# A nanobody against a HEAT repeat domain-containing protein

Target, a HEAT repeat domain-containing protein from a Clostridiales bacterium: MFGLSEEKIAKWAEKGKGEKLLKAANIKNPELRKAVVKAMGKVENEQVFNYLIICLRDRSSDIKLAALDALEQLSNKNSVEHIKSLIHDSDSKVVDRAREVLRAINISNGHSE

Starting nanobody, numbered sequentially along the chain: QVQLQESGGGLVQAGGSLRLSCAVSGIIFSDISMYWYRQAPGKQRELVAIILDDDNTLYADSAKGRFTISRDNTKNTVYLQMDNLKPEDTAVYYCNASNDDRNYWGQGTQVTVSS

Predicted complex (target, then binder):
């Protein structure tokens, strides 16, 4: 096996290999791309975080949902304003997930909503 | 000593174009990923474009179709070609050289787009 796999993605995320995840972000396989974006939730660095913010505007709702999952795991309060913009998304699944993630981040950071 | 120096900013009318440059010294340029960020007054700094060390590119939605990031490894320089500029593109633009171990910032160059 030479290519990207979910096991390799998970190993990179556990080891904090943000740049390897960024390099894999353009993979053609939609399911693996979702896994890459979701795995970014285990990497705490500015470049990965800012890329996740970009993913909230992806044309694919599946990528938006994966980015929301990753941002929930990071629980970084700086994502809150960006996630709020998704309450106007045309996909109701994205709207619902964004509200869930906002609630989770506020609880983890001790904010009252 | 690592140095990143942006240039090419200025005042331009809406619909116009600018090409930003970032000259990089003090590191092995081919081994690092390059980023363009921007920060408008009173707003958070935001990522605009990435060119990875393998030349793959990633763009913010606001930049897609209008901005192009590129690099010239012989000149140790990264570029941001900005076309069809809009007033909301007004910001200080920063280049960033980064990987998992290193993170260097330039001082920024002002871009002002008038209507």
């Amino acid at each position: 096996m030479f290519g990207l796999s979910e096991e390799k993605i998970a190993k990179w995320a556990e080891k904090g290999k943000g740049e390897k995840l960024l390099k894999a972000a353009n993979i053609k396989n939609p399911e693996l791309r979702k896994a890459v974006v979701k795995a970014m939730g285990k990497v705490e660095n500015e470049q990965v975080f800012n890329y996740l913010i970009i993913c909230l505007r992806d044309r694919s709702s599946d990528i938006k949902l994966a980015a929301l999952d990753a941002l929930e795991q990071l629980s970084n309060k700086n994502s809150v304003e960006h996630i709020k913009s998704l309450i106007h998304d045309s996909d109701s699944k994205v709207v619902d997930r964004a509200r869930e993630v906002l609630r989770a981040i506020n609880i983890s950071n001790g904010h009252s909503e | 000593q690592v140095q990143l120096q942006e240039s090419g900013g200025g005042l331009v009318q809406a619909g116009g174009s600018l090409r930003l440059s970032c000259a990089v010294s003090g590191i092995i340029f081919s081994d690092i990923s390059m980023y363009w960020y921007r920060q408008a007054p009173g707003k958070q700094r935001e990522l605009v474009a990435i060119i990875l060390d393998d030349d793959n590119t990633l763009y913010a939605d606001s930049a897609k179709g209008r901005f192009t990031i590129s690099r010239d490894n012989t000149k140790n320089t990264v570029y941001l070609q900005m076309d069809n500029l809009k007033p909301e593109d007004t910001a200080v633009y920063y280049c960033n050289a980064s990987n998992d171990d290193r993170n260097y910032w330039g001082q920024g160059t002002q871009v002002t787009v008038s209507s």

All structures and effects on binding described here are computed predictions, not laboratory measurements.

## Round 1: S98I

S98, in the binder's CDR3 loop, rests against target Q47 and forms a hydrogen bond with it. Replacing it with isoleucine is predicted to destabilize the complex severely, and the starting design is retained. The model cannot place the variant reliably, so its contacts are unknown. A branched hydrocarbon may be too bulky here, and it cannot reproduce the hydrogen bonding of a hydroxyl.

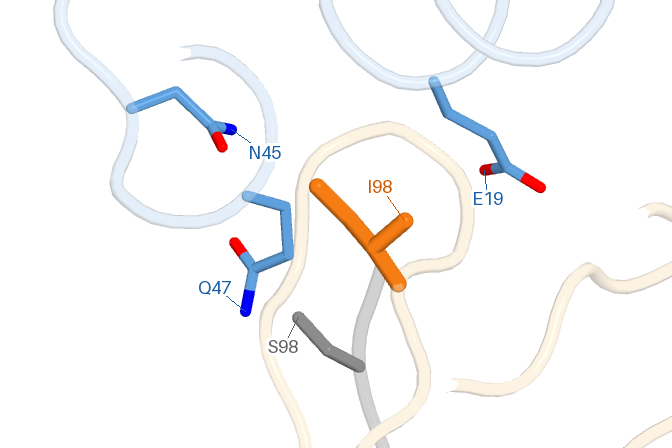
S98I beside target E19, N45 and Q47, with the old side chain in gray, the new one in orange and target residues in blue. Throughout, dashed lines are the polar contacts of just the one model drawn; the text goes by what most predictions agree on, which may be fewer bonds.

## Round 2: S98N

The same serine, hydrogen-bonded to target Q47, becomes asparagine. This variant is expected to be a much weaker binder than the starting design and is set aside. Again, no dependable binding geometry emerges. Since asparagine can both donate and accept hydrogen bonds, polarity alone seems insufficient, and the small size of serine may matter.

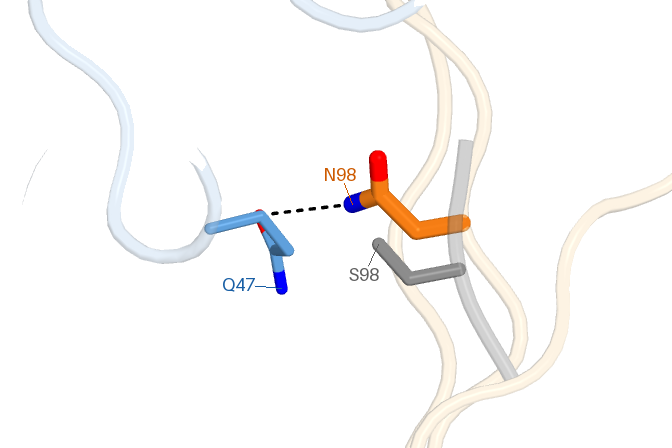
S98N shown with target Q47.

## Round 3: L58H

L58, in the binder's CDR2, lies against target Y51. Its mutation to histidine is predicted to stabilize the complex greatly, and the variant becomes the best design so far.

H58 keeps the contact with Y51, reaches target A25 and forms a hydrogen bond to the backbone of target L22. Its flat, polar ring probably suits a site that offers both an aromatic neighbor and an accessible backbone group. The gain comes despite losses elsewhere: binder Y37 and Q44 give up their hydrogen bonds to target N50 and H82, respectively, and binder S98 no longer fits closely against target Q47.

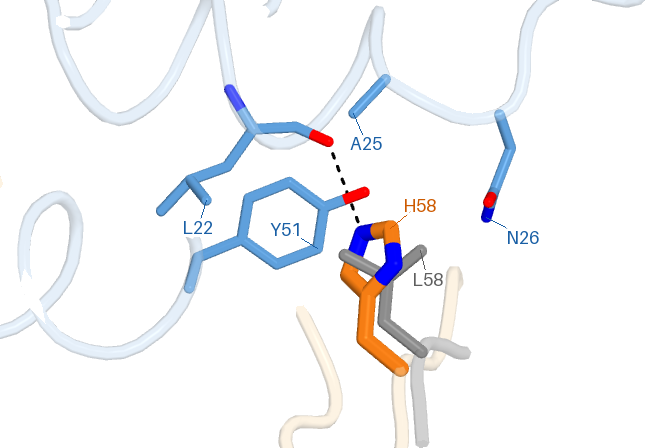
L58H among target L22, A25, N26 and Y51.

## Round 4: D53N

Binder D53, in CDR2, forms a salt bridge with target K23 but also lies near the negative charge of target E19. Changing it to asparagine is expected to help, and D53N joins L58H in the best design so far.

N53 holds K23 through a hydrogen bond. The neutral amide likely relieves repulsion from E19, a benefit that appears to outweigh the salt bridge. Elsewhere, binder Y37 now touches and hydrogen-bonds to target Q47, binder Q44 regains its bond to target H82, and binder D100 loses some contact with target E19.

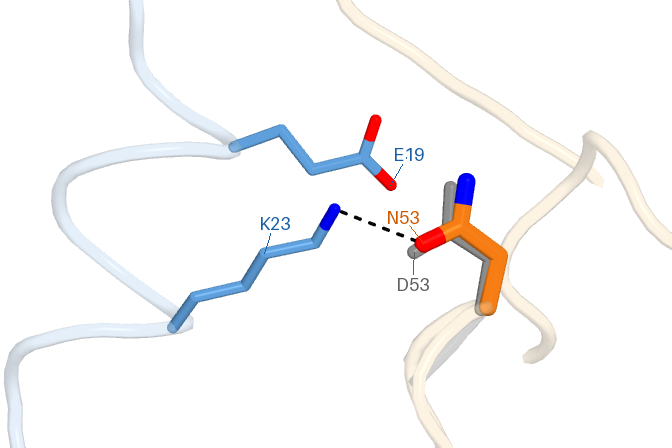
D53N with target E19 and K23.

## Round 5: N96F

N96, in the binder's CDR3, only grazes target Q47. With phenylalanine in its place, the nanobody is far less likely to bind, by the model, than L58H+D53N, which is kept. The variant has no trustworthy placement on the target. One possible reading is that the light contact of asparagine does not mean there is room for an aromatic ring.

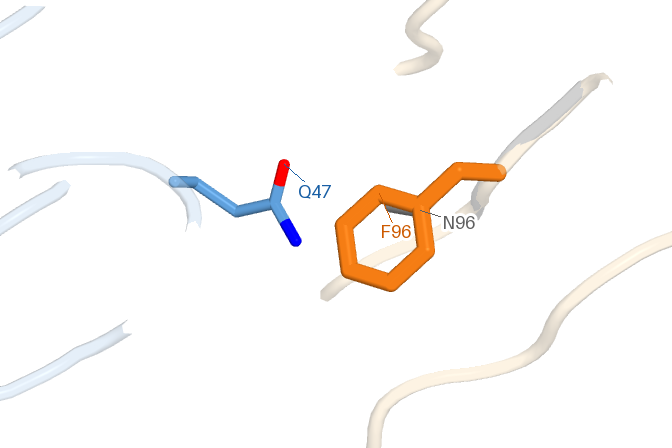
N96F near target Q47, with the variant laid onto the earlier design's pose.

## Round 6: S33N

Binder S33, in CDR1, forms a hydrogen bond with target E19. Mutating it to asparagine is predicted to be very harmful, so serine stays.

N33 makes only faint contact with E19. Binder Y37 trades target Q47 for a hydrogen bond to target N50, and binder Q44 loses its bond to target H82. New hydrogen bonds from binder N53 to target E19 and from binder S98 to target Q47 do not compensate. The short hydroxyl probably meets E19 in a geometry that a larger side chain cannot match.

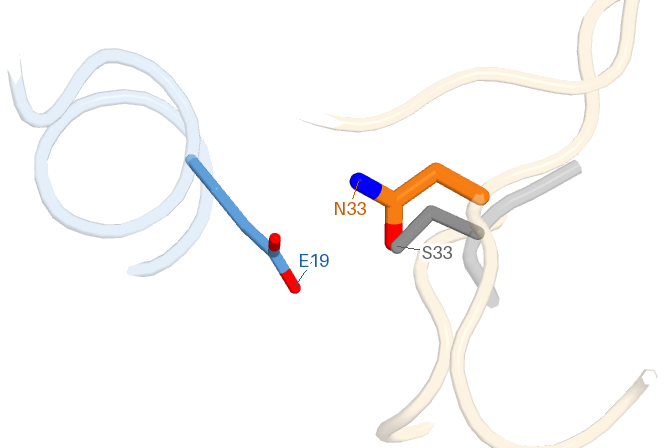
S33N next to target E19.

## Round 7: D100S

D100, in the binder's CDR3, leans on target K17 and forms hydrogen bonds to the backbone of target G18 and E19. Serine at this position is expected to hurt considerably and is not adopted.

The binder shifts on the target. S100 bonds through its backbone to target E46, N76 and N78, makes a further hydrogen bond to E46 and touches target F49. G18 and E19 lie at the start of a helix, where exposed backbone NH groups generally favor a carboxylate, so the mutation may remove an anchor for the original orientation.

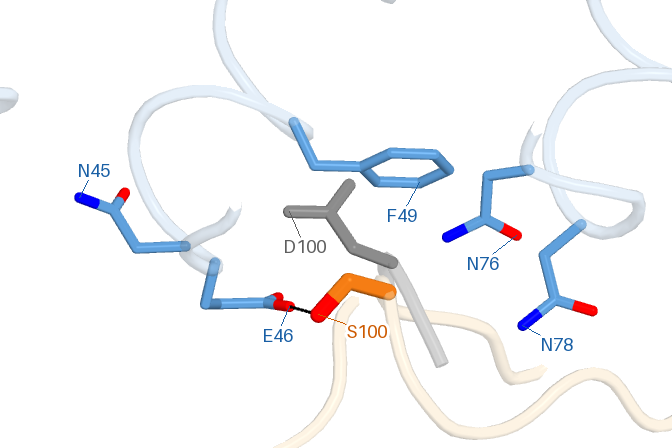
D100S with target N45, E46, F49, N76 and N78, the old binder laid onto the new pose.

## Round 8: N96H

Binder N96, with its marginal contact to target Q47, now becomes histidine. The mutation is predicted to destabilize the complex strongly, leaving the best design so far unchanged. The modelled arrangement is too uncertain to assign contacts. Histidine is more polar than phenylalanine, yet both fare badly, which suggests that the bulk or shape of a ring is the difficulty.

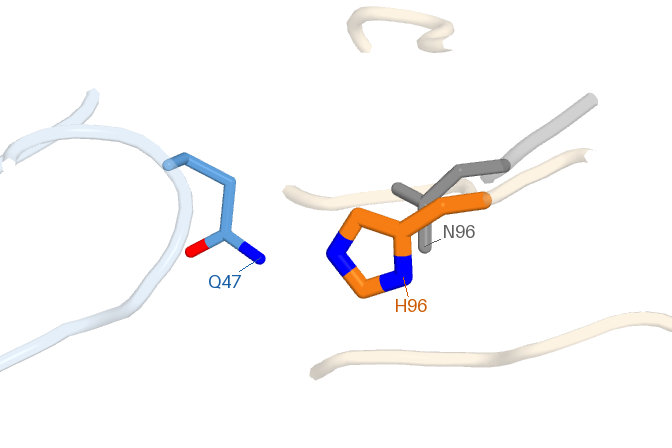
N96H alongside target Q47.

## Round 9: L52N

L52, in the binder's CDR2, nestles against target L22 and K23. The asparagine variant is expected to be a far weaker binder and is dropped. The model settles on no reliable complex, so any explanation rests on chemistry. Leucine can cover both the target leucine and the hydrocarbon stem of the lysine, whereas an amide of similar size would probably shed water there with little in return.

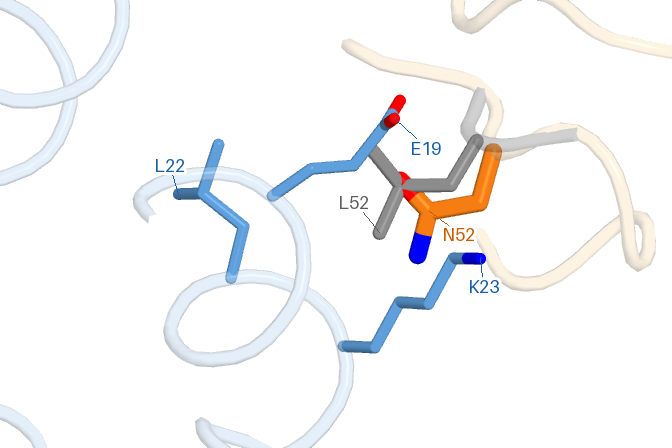
L52N near target E19, L22 and K23, with the variant superimposed on the earlier design's pose.

## Round 10: S98H

In the best design so far, binder S98 only brushes target E19 and Q47. Exchanging it for histidine is predicted to be highly harmful, and serine is retained.

H98 sits against Q47, while binder Y37 loses its hold on that residue and bonds to target N50 instead. The ring may compete with Y37 for space around Q47. Isoleucine, asparagine and histidine are all larger than serine, consistent with a position that needs a small side chain even when its direct contacts are light.

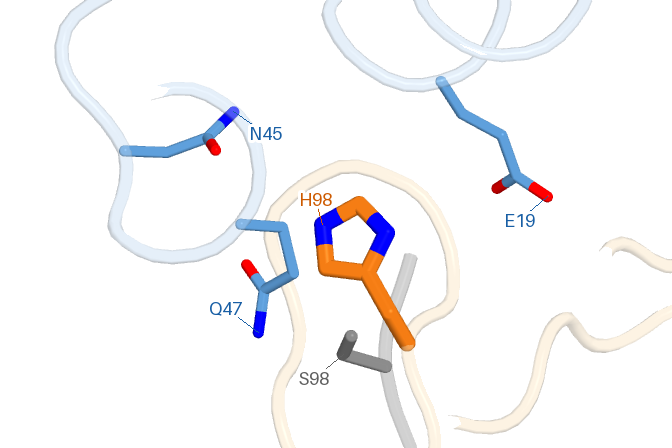
S98H with target E19, N45 and Q47.

## Round 11: D100L

Leucine replaces binder D100, which contacts target K17 and the backbone of G18 and E19. By the model, this variant is much less likely to bind, and it is not carried forward.

The nanobody takes up a different orientation, with L100 against target E44, N45, E46, F49 and N76 and its backbone hydrogen-bonded to E46, N76 and N78. A hydrocarbon side chain cannot accept hydrogen bonds from the start of the helix, and the new contacts apparently do not repay that loss.

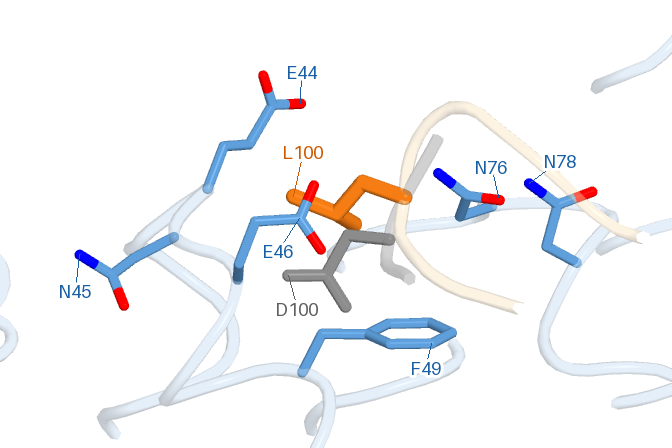
D100L among target E44, N45, E46, F49, N76 and N78, with the old binder laid onto the new pose.

## Round 12: D100F

Binder D100, the partner of target K17, G18 and E19, is changed to phenylalanine. The mutation is expected to hurt badly, so aspartate remains.

The binder again docks differently. F100 touches target E44, F49 and N76, and its backbone bonds to N76 and N78. Even with an aromatic partner available, added hydrophobic surface seems a poor substitute for the carboxylate's interactions.

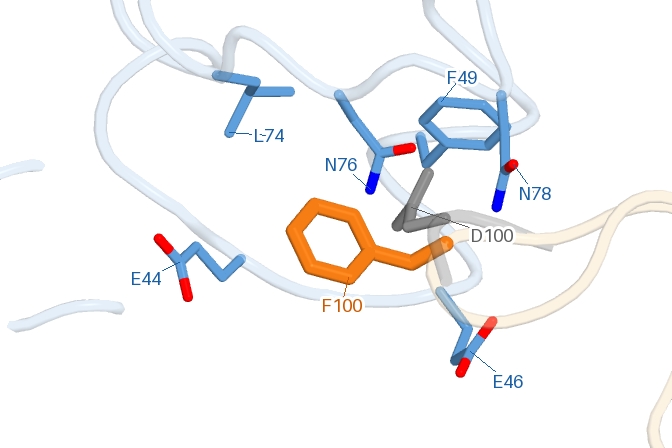
D100F with target E44, E46, F49, L74, N76 and N78, the old binder superimposed on the new pose.

## Round 13: Y35T

Y35, in the binder's CDR1, presses against target Q47. Shortening it to threonine is predicted to destabilize the complex markedly, and the tyrosine is kept.

T35 forms a hydrogen bond to Q47, but binder Y37 loses its own bond to that residue. In effect, a polar contact changes hands while the broad face of the ring disappears, which probably leaves Q47 less well enclosed.

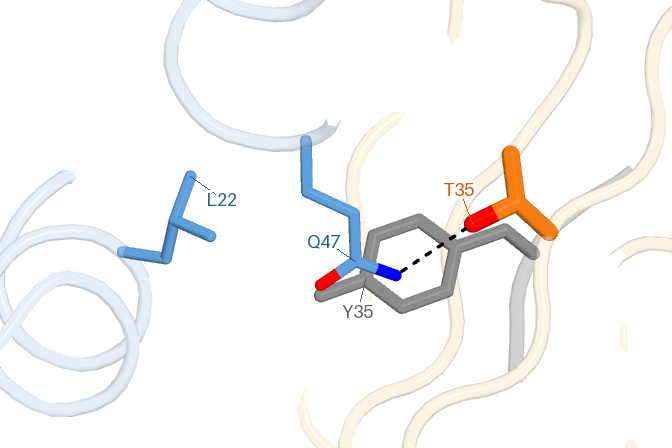
Y35T beside target L22 and Q47.

## Round 14: D100N

Binder D100, touching target K17 and bonded to the backbone of G18 and E19, becomes its amide counterpart, asparagine. The result is expected to be a much weaker binder and is discarded. No well-defined complex is predicted. Asparagine preserves nearly the shape of aspartate, so this result, together with those for serine, leucine and phenylalanine, points to the charged carboxylate as the likely requirement.

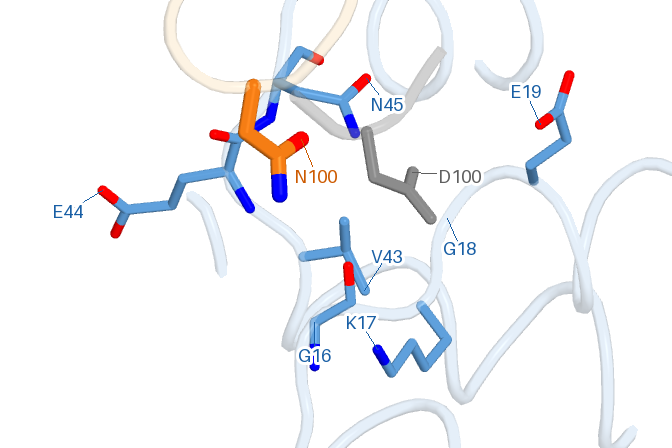
D100N near target G16, K17, G18, E19, V43, E44 and N45, with the variant laid onto the earlier design's pose.

## Round 15: S33R

Arginine takes the place of binder S33, which hydrogen-bonds to target E19. The mutation is predicted to be severely harmful, and L58H+D53N remains the best design so far. Although arginine could in principle pair with the glutamate, the model finds no convincing way to seat the variant. As with asparagine, the side chain may simply be too large.

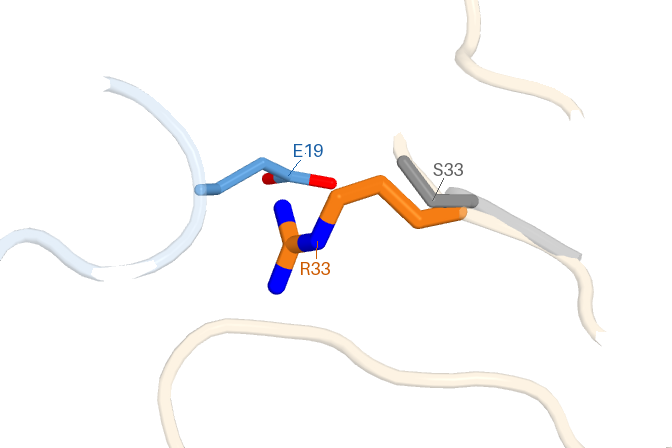
S33R near target E19, with the variant overlaid on the earlier design's pose.

## Round 16: N56Q

N56, in the binder's CDR2, forms hydrogen bonds to target N26 and to the backbone of target K23. Lengthening it to glutamine is predicted to be helpful, and the mutation is kept.

Q56 preserves these bonds and also lies against K23. The extra methylene probably adds contact surface while still letting the amide reach its partners. Elsewhere, binder Y37 gains a hydrogen bond to target N50 and sits less snugly against target Q47.

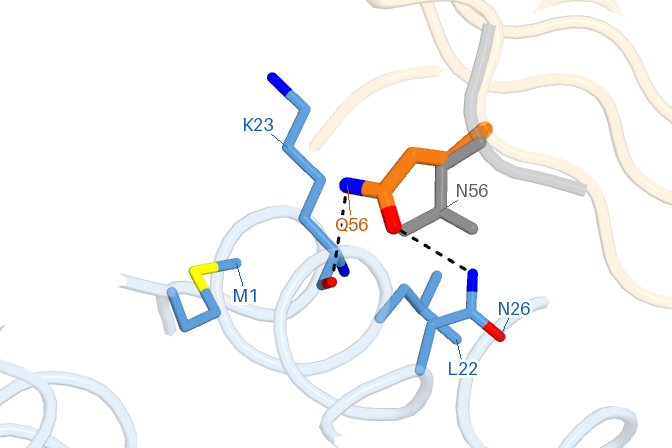
N56Q with target M1, L22, K23 and N26.

## The final design: L58H+D53N+N56Q

The best design overall is L58H+D53N+N56Q, with all its mutations in CDR2. It is expected to be a much stronger binder than the starting nanobody, and its interface is modelled with confidence.

Final sequence: QVQLQESGGGLVQAGGSLRLSCAVSGIIFSDISMYWYRQAPGKQRELVAIILNDDQTHYADSAKGRFTISRDNTKNTVYLQMDNLKPEDTAVYYCNASNDDRNYWGQGTQVTVSS

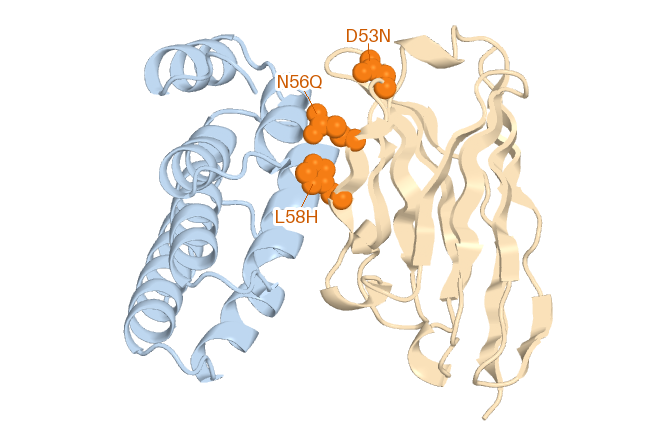
The whole final complex, with the target in pale blue, the binder in pale orange and the side chains that differ from the start as orange spheres.

## What this target wants from a binder

In CDR2, the predictions favor side chains that combine close contact with hydrogen bonding. Histidine at binder position 58 spans target L22, A25, N26 and Y51, and glutamine at 56 engages target K23 and N26. Binder position 53, near oppositely charged target E19 and K23, does better with a neutral amide than with aspartate, while position 52 favors hydrophobic leucine against target L22 and K23.

The predictions also favor keeping binder D100 against the backbone of target G18 and E19, and a small hydroxyl at binder position 33 for E19. Around target Q47, they prefer the binder's aromatic Y35, compact N96 and small S98. Other modelled contacts, untested by mutation, join binder Y37 to target Q47 and N50, binder L47 and A60 to target I54, binder Q44 to target H82, binder D61 to target R57, and binder R45 and N103 to target E46.

The binder changes to avoid, by the model, are added bulk at 33, 96 or 98, loss of the ring at 35, a polar amide at 52 and removal of the carboxylate at 100. Charge is best judged site by site: replacing aspartate with asparagine is predicted to help at 53, where it seems to ease repulsion, and to hurt greatly at 100, where the charge appears to cap a target helix.